A protein surface made largely of loops poses a mixed chemical problem, because exposed hydrophobic side chains, free backbone groups and charges of both signs lie close together and each calls for a different partner. The site considered here belonged to a phosphotyrosine protein phosphatase I domain-containing protein from Chloroflexota, and the binder was a helical miniprotein of 94 residues. All structures were computed, and whether binding rose or fell with each change was a prediction that no experiment checked.

Target sequence: MPSVLFVCTGNLHRSPMAEYFFKDKIGQNPAWQIASAGTYTRNGLPTTPEVITVMNQYGINARNHRSQEINRILLENYNLILCLASNHKEALQAEFPDLAERIFLLSEMGGKTVDVEDPIGGPMLEFQAAAREINEYLTTGFERIVELAG

Starting binder sequence: MRKLTKKEKQKMINIAYIYMKRKGIEFEIALELAKIIRNLENGTLDELKRELIKLYERIKASGGDEELVKKFDEFMKEFLKEVEKYLKKKLANQ

Here is the predicted structure of the unmutated complex.
């Protein structure tokens, strides 16, 4: 079963955007397991109004997102783990070295090595920029994501 | 006192997340501090210190338990020590 987990710090901004963009790109494919999680968060938090607004501009409804915190059992259920920033990747690889082969930076899927900055506390323009950047990485890296997730 | 750059603010936010997580402080407090750091009016370290003290006082006043108040006090000391170390290291490399 193809599976991918998107990871950022709080699982409120960047990784929910990635999750919902990728769900949209895969379409109605029940064979896929697609989720997101945070390295430091509280379970059950909704995403923010800014993310809901930005994702609506792409025709995607993210209002049902609920945050979840990373744990070993969660990580083991996914073939591919995509981190939005290098500090997430480094933290996961250090804590879970046996899973390191599954853990990549999102931008690495398209041949880059750049972080998606956290738009927390910033203007709507920064949320829009983060969304655009994430969507671009998922588009350029789509074939490699499908290959590694599956 | 000079203005903190956007990159420096982001580093400080990442430091705050690390140290708050270590202390078991609830994530919502870390989010509030991250927003404070991003939106500093004058953007100086002195302003950050003042805002941090204000947050601490709000935690005490809002009926936070004694354990949370103690954890946050310890966090503040460790956080500021690490921030000052980071900023001092950047000056030495200029």
């Amino acid at each position: 079963m193809p599976s991918v987990l998107f990871v950022c710090t709080g699982n409120l901004h960047r990784s929910p955007m990635a999750e919902y963009f990728f769900k949209d790109k895969i379409g109605q494919n029940p064979a896929w397991q697609i989720a997101s999680a945070g390295t430091y968060t509280r379970n059950g938090l909704p995403t923010t109004p800014e993310v809901i607004t930005v994702m609506n501009q792409y025709g995607i409804n993210a209002r049902n997102h609920r945050s979840q915190e990373i744990n070993r059992i969660l990580l083991e259920n996914y073939n591919l783990i995509l981190c939005l920033a290098s500090n997430h990747k480094e933290a996961l690889q250090a804590e879970f070295p046996d899973l390191a082969e599954r853990i990549f930076l999102l931008s690495e899927m398209g041949g880059k090595t750049v972080d998606v900055e956290d738009p927390i506390g910033g203007p709507m323009l920064e949320f829009q920029a983060a969304a655009r950047e994430i969507n671009e990485y998922l588009t350029t890296g789509f074939e490699r994501i499908v290959e590694l997730a599956g | 006192m000079r203005k903190l750059t956007k990159k420096e603010k982001q580093k400080m936010i990442n430091i705050a997340y690390i140290y708050m997580k270590r202390k078991g402080i609830e994530f919502e407090i870390a989010l509030e501090l991250a927003k404070i750091i991003r939106n500093l009016e004058n953007g100086t370290l002195d302003e950050l210190k003042r805002e941090l003290i204000k947050l601490y006082e709000r935690i005490k006043a809002s009926g936070g338990d004694e354990e949370l108040v103690k954890k946050f006090d310890e966090f503040m000391k460790e956080f500021l020590k690490e921030v000052e170390k980071y900023l001092k290291k950047k000056l030495a490399n200029q």

In the starting model, binder Y17, M20 and K21 from the first helix, I25 from the following loop, and F27 and A30 from the second helix gathered around target Y40. Further along the second helix, L31, K35, R38 and N39 faced the target loop running from D118 to G121. Salt bridges joined binder K6, E28 and R38 to target E117, R42 and E126, respectively. Each mutant was made from, and compared with, the best design at that point, called the parent sequence. All substitutions were in the binder.

The mutant K21M/E26F/F27L ranked far worse than the parent sequence. F27 had lain against target G10, L12, Y40, T41 and L45, whereas the smaller leucine reached only Y40 and T41. Methionine at 21 stayed against target Y40 but could not make the lysine's hydrogen bond to the T39 backbone, and position 26 only grazed the target with either side chain. New contacts from binder Y17 to target D118 and from binder A34 to target I120 apparently did not compensate.

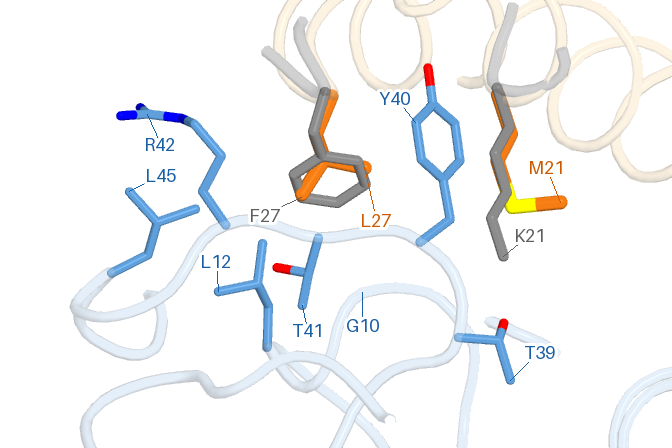
F27L and K21M near target G10, L12, T39, Y40, T41 and L45, with old side chains in gray, new ones in orange and target residues in blue. Each close-up shows one of several predicted models, with close polar atoms joined by dashes; the discussion ignores those that don't recur across predictions.

K6Q/Q10R was predicted to bind better. In the first helix, Q6 gave up the salt bridge to target E117, but position 10, which had only brushed target D118, now laid an arginine along E117 and paired it with E126. A long cationic side chain plausibly suited this acidic patch. Binder A34 also met target I120, while R38 gained contact with G121 and lost its hydrogen bond to the D118 backbone. This mutant became the parent sequence.

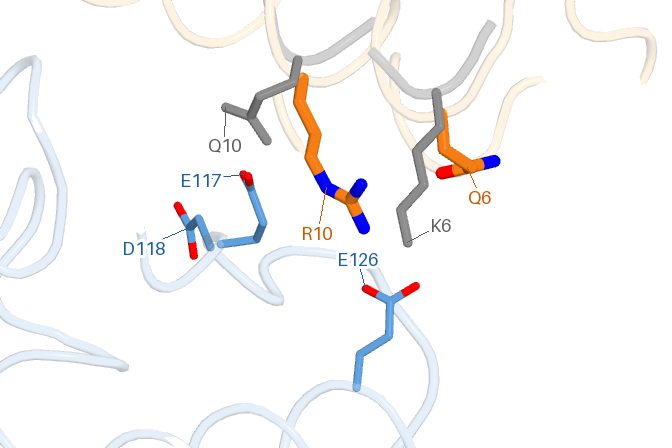
Q10R and K6Q with target E117, D118 and E126.

For K21Q/F27V/R38N, predicted affinity was much lower. Glutamine preserved the contacts of K21, but valine at 27 no longer reached target G10, L12 or L45. Asparagine at 38 retained the hydrogen bond to the target I120 backbone and lost the salt bridge to E126. Binder E28 also lay less closely against target R42. The lost ring and the lost charge were both likely contributors.

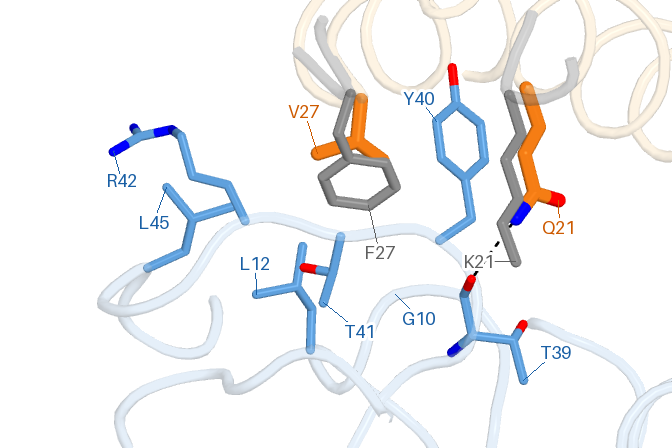
F27V and K21Q beside target G10, L12, T39, Y40, T41 and L45.

R10N/I25L scored below the parent sequence. The short, neutral asparagine formed a hydrogen bond to target E117 but offered no salt bridge to E126. The loop residue at 25 bonded to target Y40 through its backbone, and leucine left this intact. The visible loss was therefore at position 10, although an effect of leucine on the loop could not be excluded.

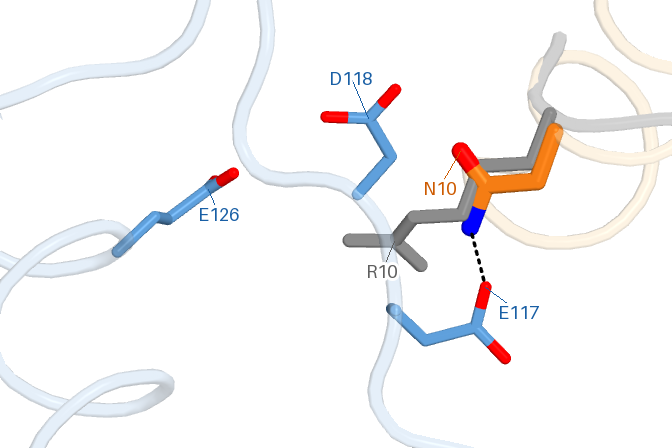
R10N with target E117, D118 and E126.

The combination M20F/E28A/L31H came out behind in the prediction. Alanine removed both the salt bridge and the close contact that E28 had made with target R42. Phenylalanine at 20 rested on target Y40 as methionine had, and histidine at 31 touched target I120 as well as L12, the leucine's partner in this parent sequence. Losing the ion pair may have been costly, as may placing a polar ring between hydrophobic side chains.

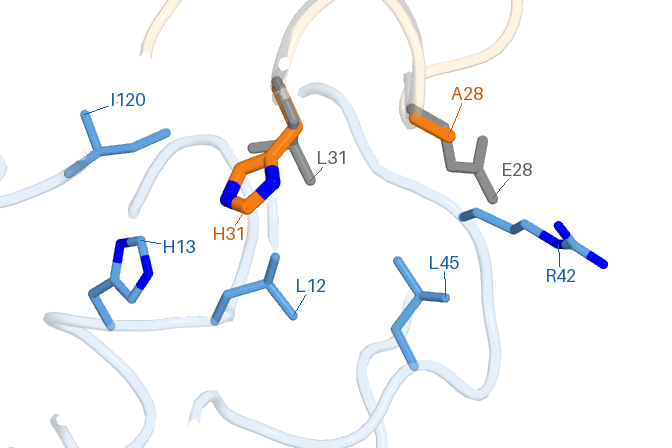
L31H and E28A near target L12, H13, R42, L45 and I120.

E26D/E28D/R38S was predicted to bind far worse. Aspartate at 28 maintained the pairing with target R42, and position 26 remained peripheral. Serine at 38 still touched target G121 but lost both the hydrogen bond to the I120 backbone and the salt bridge to E126. Binder A34 and K35 also came away from target I120, and binder R10 lay less closely along target E117, suggesting that the long arginine at 38 had helped to seat this whole side of the interface.

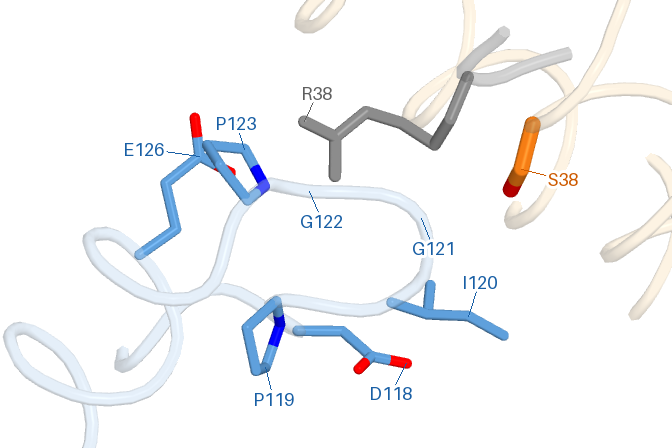
R38S beside target D118 to P123 and E126.

With I25V/E26Q/E28A, the design ranked worse. The backbone hydrogen bond from position 25 to target Y40 survived, and Q26 was as marginal as the glutamate had been. The clear change was that A28 lost hold of target R42. Both mutants carrying E28A had thus fallen behind, consistent with a useful ion pair, though neither tested it alone.

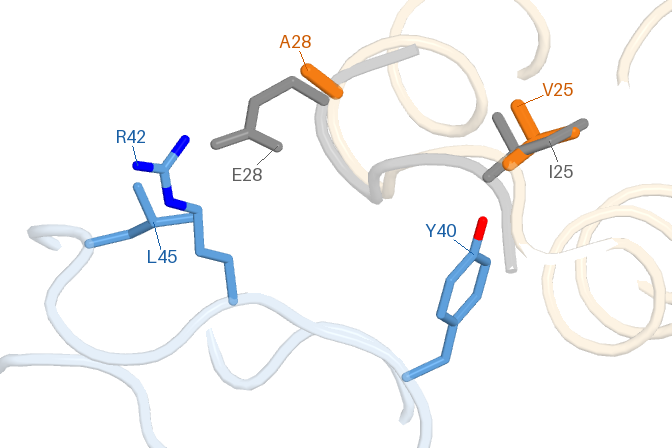
I25V and E28A with target Y40, R42 and L45.

I25M/F27T scored below the parent sequence. Methionine again left the backbone bond at 25 in place. Threonine at 27 added a hydrogen bond to the target Y40 backbone but relinquished G10, L12 and L45, and binder E28 sat less snugly against target R42. The added polar contact seemed a poor exchange for the broad nonpolar surface of a phenyl ring.

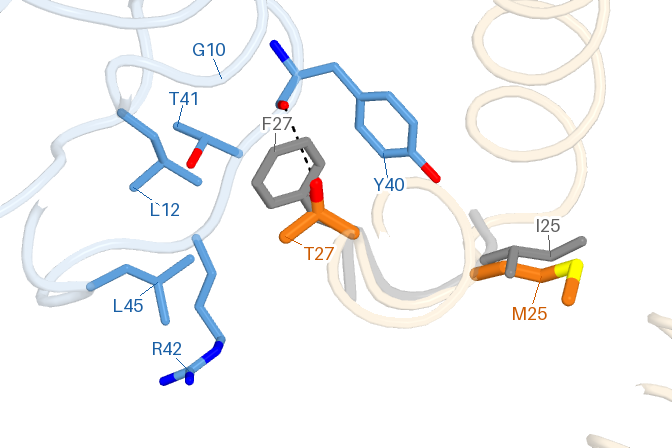
F27T and I25M near target G10, L12, Y40, T41, R42 and L45.

Predicted affinity was far lower for A30E/N39Y. In the parent sequence, A30 had sat against target Y40 and N39 had hydrogen-bonded to the target G121 backbone. The mutant could not be placed reliably on the target, so its contacts were unknown. Forcing a larger, charged side chain against the tyrosine was one possible cause, and replacing the small amide with a bulky ring was another.

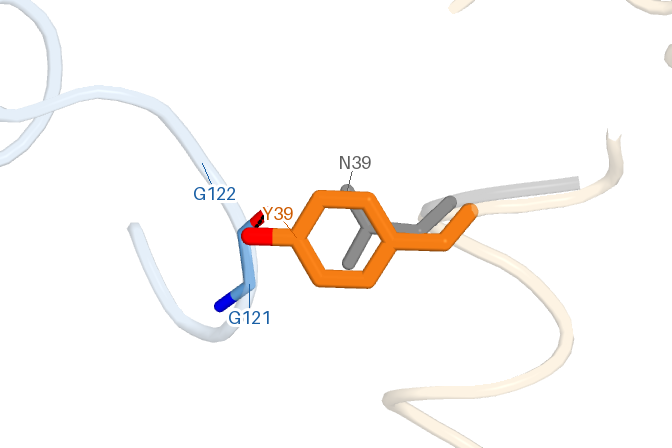
N39Y with target G121 and G122.

E28R/L31F/N39K ranked about level with the parent sequence. Arginine at 28 replaced the salt bridge with a like charge close to target R42, and lysine at 39 touched target G121 without the former hydrogen bond. Phenylalanine at 31, meanwhile, extended that position's reach from target L12 to H13 and I120. The larger ring may have offset the polar losses. In any case, the pairing with R42 was dispensable in this combination.

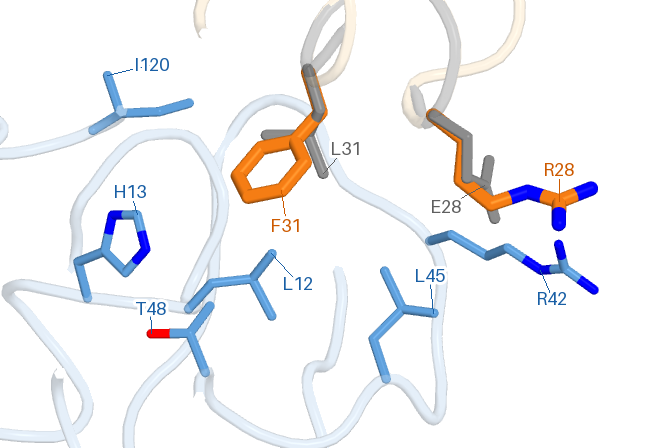
L31F and E28R among target L12, H13, R42, L45, T48 and I120.

The mutant R10K/Y17R/K35M came out far behind in the prediction. Lysine at 10 kept the positive charge yet made only glancing contact with target E117 and E126, so charge alone did not reproduce the arginine's interactions. Arginine at 17 stayed on target T9 and gained a salt bridge to D118, but it left Y40 and approached the positively charged R14. Methionine at 35 shifted from target I120 to G121. Any of these changes could have contributed.

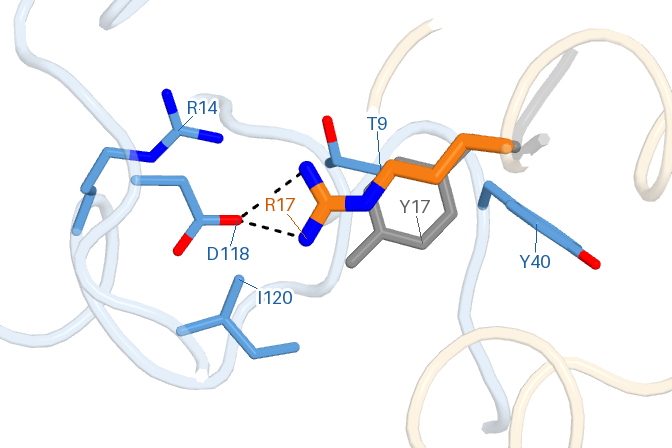
Y17R near target T9, R14, Y40, D118 and I120.

E26P/L31Y/D73L scored above the parent sequence. Where leucine had touched only target L12, tyrosine at 31 lay against L12, H13 and I120 and hydrogen-bonded to H13, and binder R38 also settled against target I120. A large ring with a polar tip appeared well matched to this partly hydrophobic surface. P26 stayed at the margin and L73, in the fourth helix, made no lasting target contact, but either could have acted through the binder's fold, so the tyrosine could not be given sole credit. This mutant became the parent sequence, and in its model R10 paired with target E117 and hydrogen-bonded to the D118 backbone.

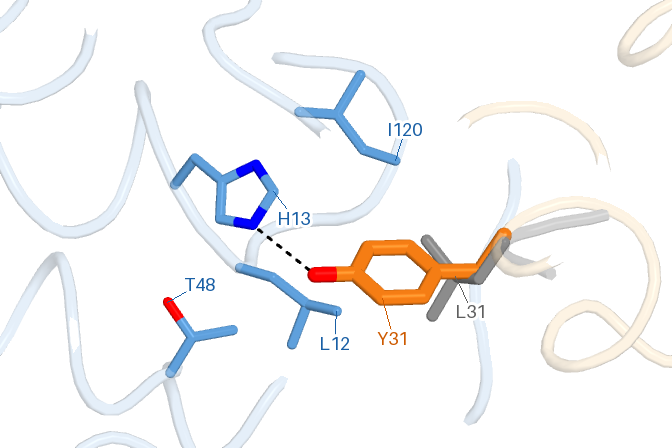
L31Y with target L12, H13, T48 and I120.

K21Y/P26M/F27T ranked far worse. It replaced the lysine that had bonded to the target T39 backbone, the loop proline, and the phenyl ring that had spanned target G10, L12, Y40, T41 and L45. No dependable binding arrangement emerged, so the new contacts could not be assessed. The result agreed with the earlier mutants that had a smaller residue at 27.

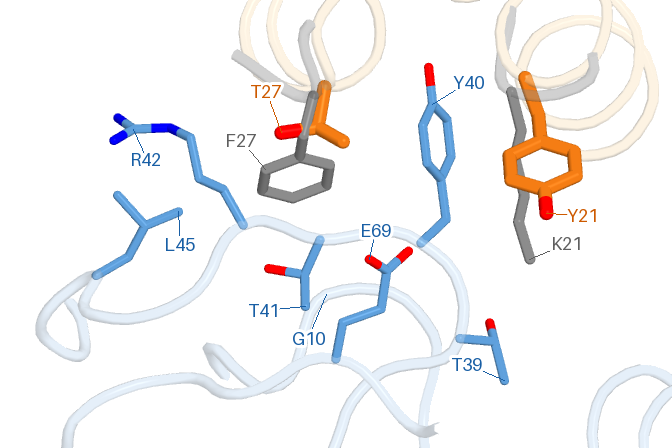
F27T and K21Y near target G10, T39, Y40, T41, R42 and L45.

Y17F/A30G/R38M was predicted to bind worse. Phenylalanine at 17 kept its contacts with target T9 and Y40, but glycine at 30 largely withdrew from Y40. Methionine at 38 retained only target G121, losing the I120 contacts and the E126 salt bridge, and binder K35 also left I120. The first helix found other partners, with Q6 bonding to target E126 and R10 exchanging its E117 salt bridge for contacts with target P119 and the I120 backbone. These apparently did not make up the loss.

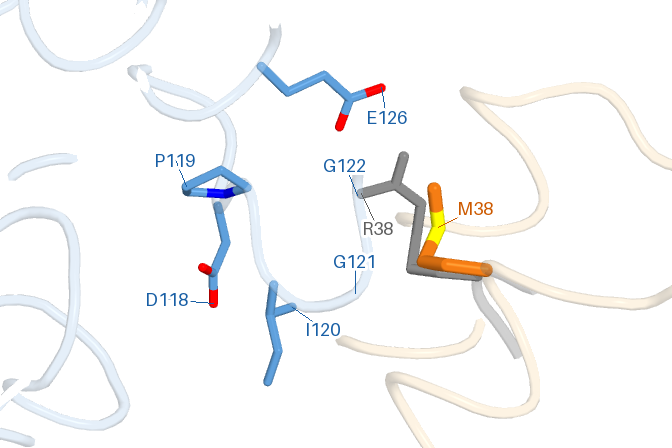
R38M beside target D118 to G122 and E126.

Y17F/A30S likewise had lower predicted affinity. Both new side chains kept the target partners of the old ones, F17 with T9 and Y40 and S30 with Y40, although binder K35 and R38 no longer lay against target I120. The local contacts did not explain the outcome, and the effect of removing a hydroxyl at 17 could not be separated from that of adding one at 30.

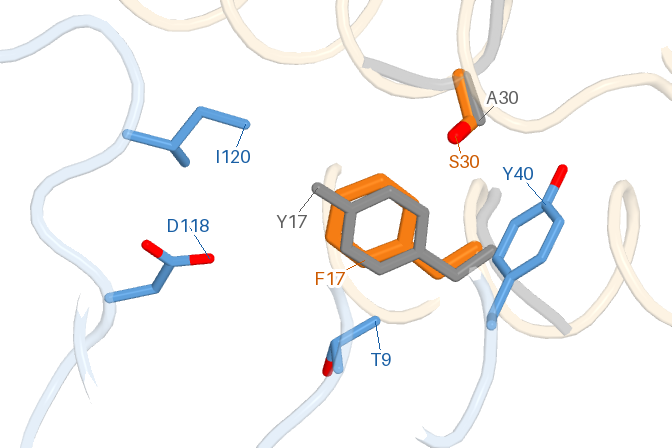
Y17F and A30S with target T9, Y40, D118 and I120.

R10Y/E28Q/K35T fell behind in the prediction. Tyrosine at 10 preserved the contact with target E117 and the hydrogen bond to the D118 backbone, but could not form a salt bridge. Glutamine at 28 only skimmed target R42, and the short threonine at 35 hardly reached target I120. The loss of ion pairs and of nonpolar contact probably acted together.

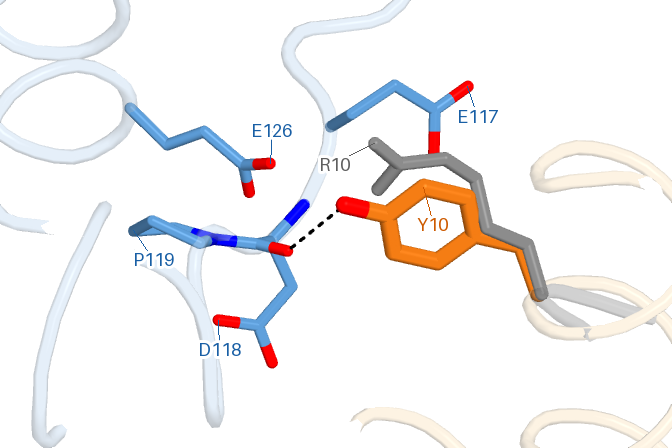
R10Y near target E117, D118, P119 and E126.

R10E/E28Q scored far below the parent sequence. Glutamate at 10 put a negative charge beside target E117, where arginine had formed a salt bridge. Q28 touched target R42 without an ion pair, and binder A34 lost target I120. Because the preceding mutant also carried E28Q and dropped less, repulsion at the acidic patch was the likelier source of the larger penalty.

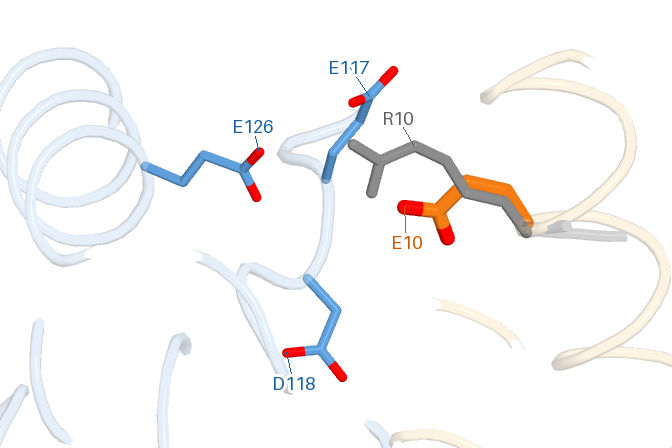
R10E with target E117, D118 and E126.

For I18K/S62E, predicted affinity was essentially unchanged. Neither position 18 in the first helix nor position 62 in the third made sustained contact with the target before or after substitution, which probably explained why added charges were tolerated there. The parent sequence was retained.

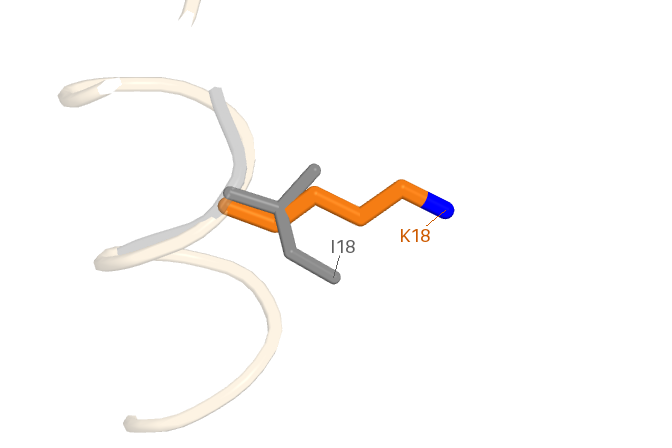
I18K, with no target residue near enough to be drawn.

The best design overall was K6Q/Q10R/E26P/L31Y/D73L. It ranked far better than the starting design, and its interface was predicted with confidence.

Final binder sequence: MRKLTQKEKRKMINIAYIYMKRKGIPFEIAYELAKIIRNLENGTLDELKRELIKLYERIKASGGDEELVKKFLEFMKEFLKEVEKYLKKKLANQ

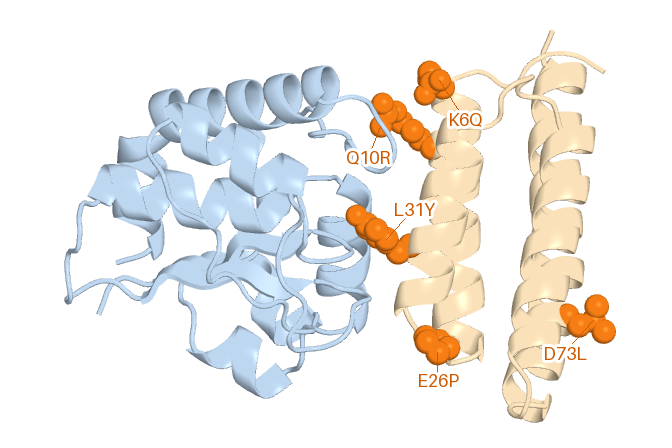
The whole final complex, with the target in pale blue, the binder in pale orange and side chains that differ from the start as orange spheres.

Since every mutant combined substitutions, the preferences at individual positions remained inferences. The predictions favored a binder that enclosed target Y40, using tyrosine at 17, methionine at 20, a small nonpolar alanine at 30 and a backbone hydrogen bond from 25, while lysine at 21 bonded to the target T39 backbone. They also favored large aromatic side chains on the second helix: phenylalanine at 27 across target G10, L12, Y40, T41 and L45, and tyrosine at 31 against L12, H13 and I120, with binder A34 and K35 also covering I120.

On the acidic side of the site, the predictions favored arginine at both 10 and 38, where it could pair with target E117 or E126 and donate hydrogen bonds to the exposed loop backbone. Glutamate at 28, facing target R42, and asparagine at 39, facing target G121, were suitable but could be replaced in a mutant that also had phenylalanine at 31. The changes to avoid, as far as the predictions went, were smaller residues at 27, loss of either arginine, replacement of A30, a positive charge at 17 near target R14 and, especially, a negative charge at 10 beside target E117.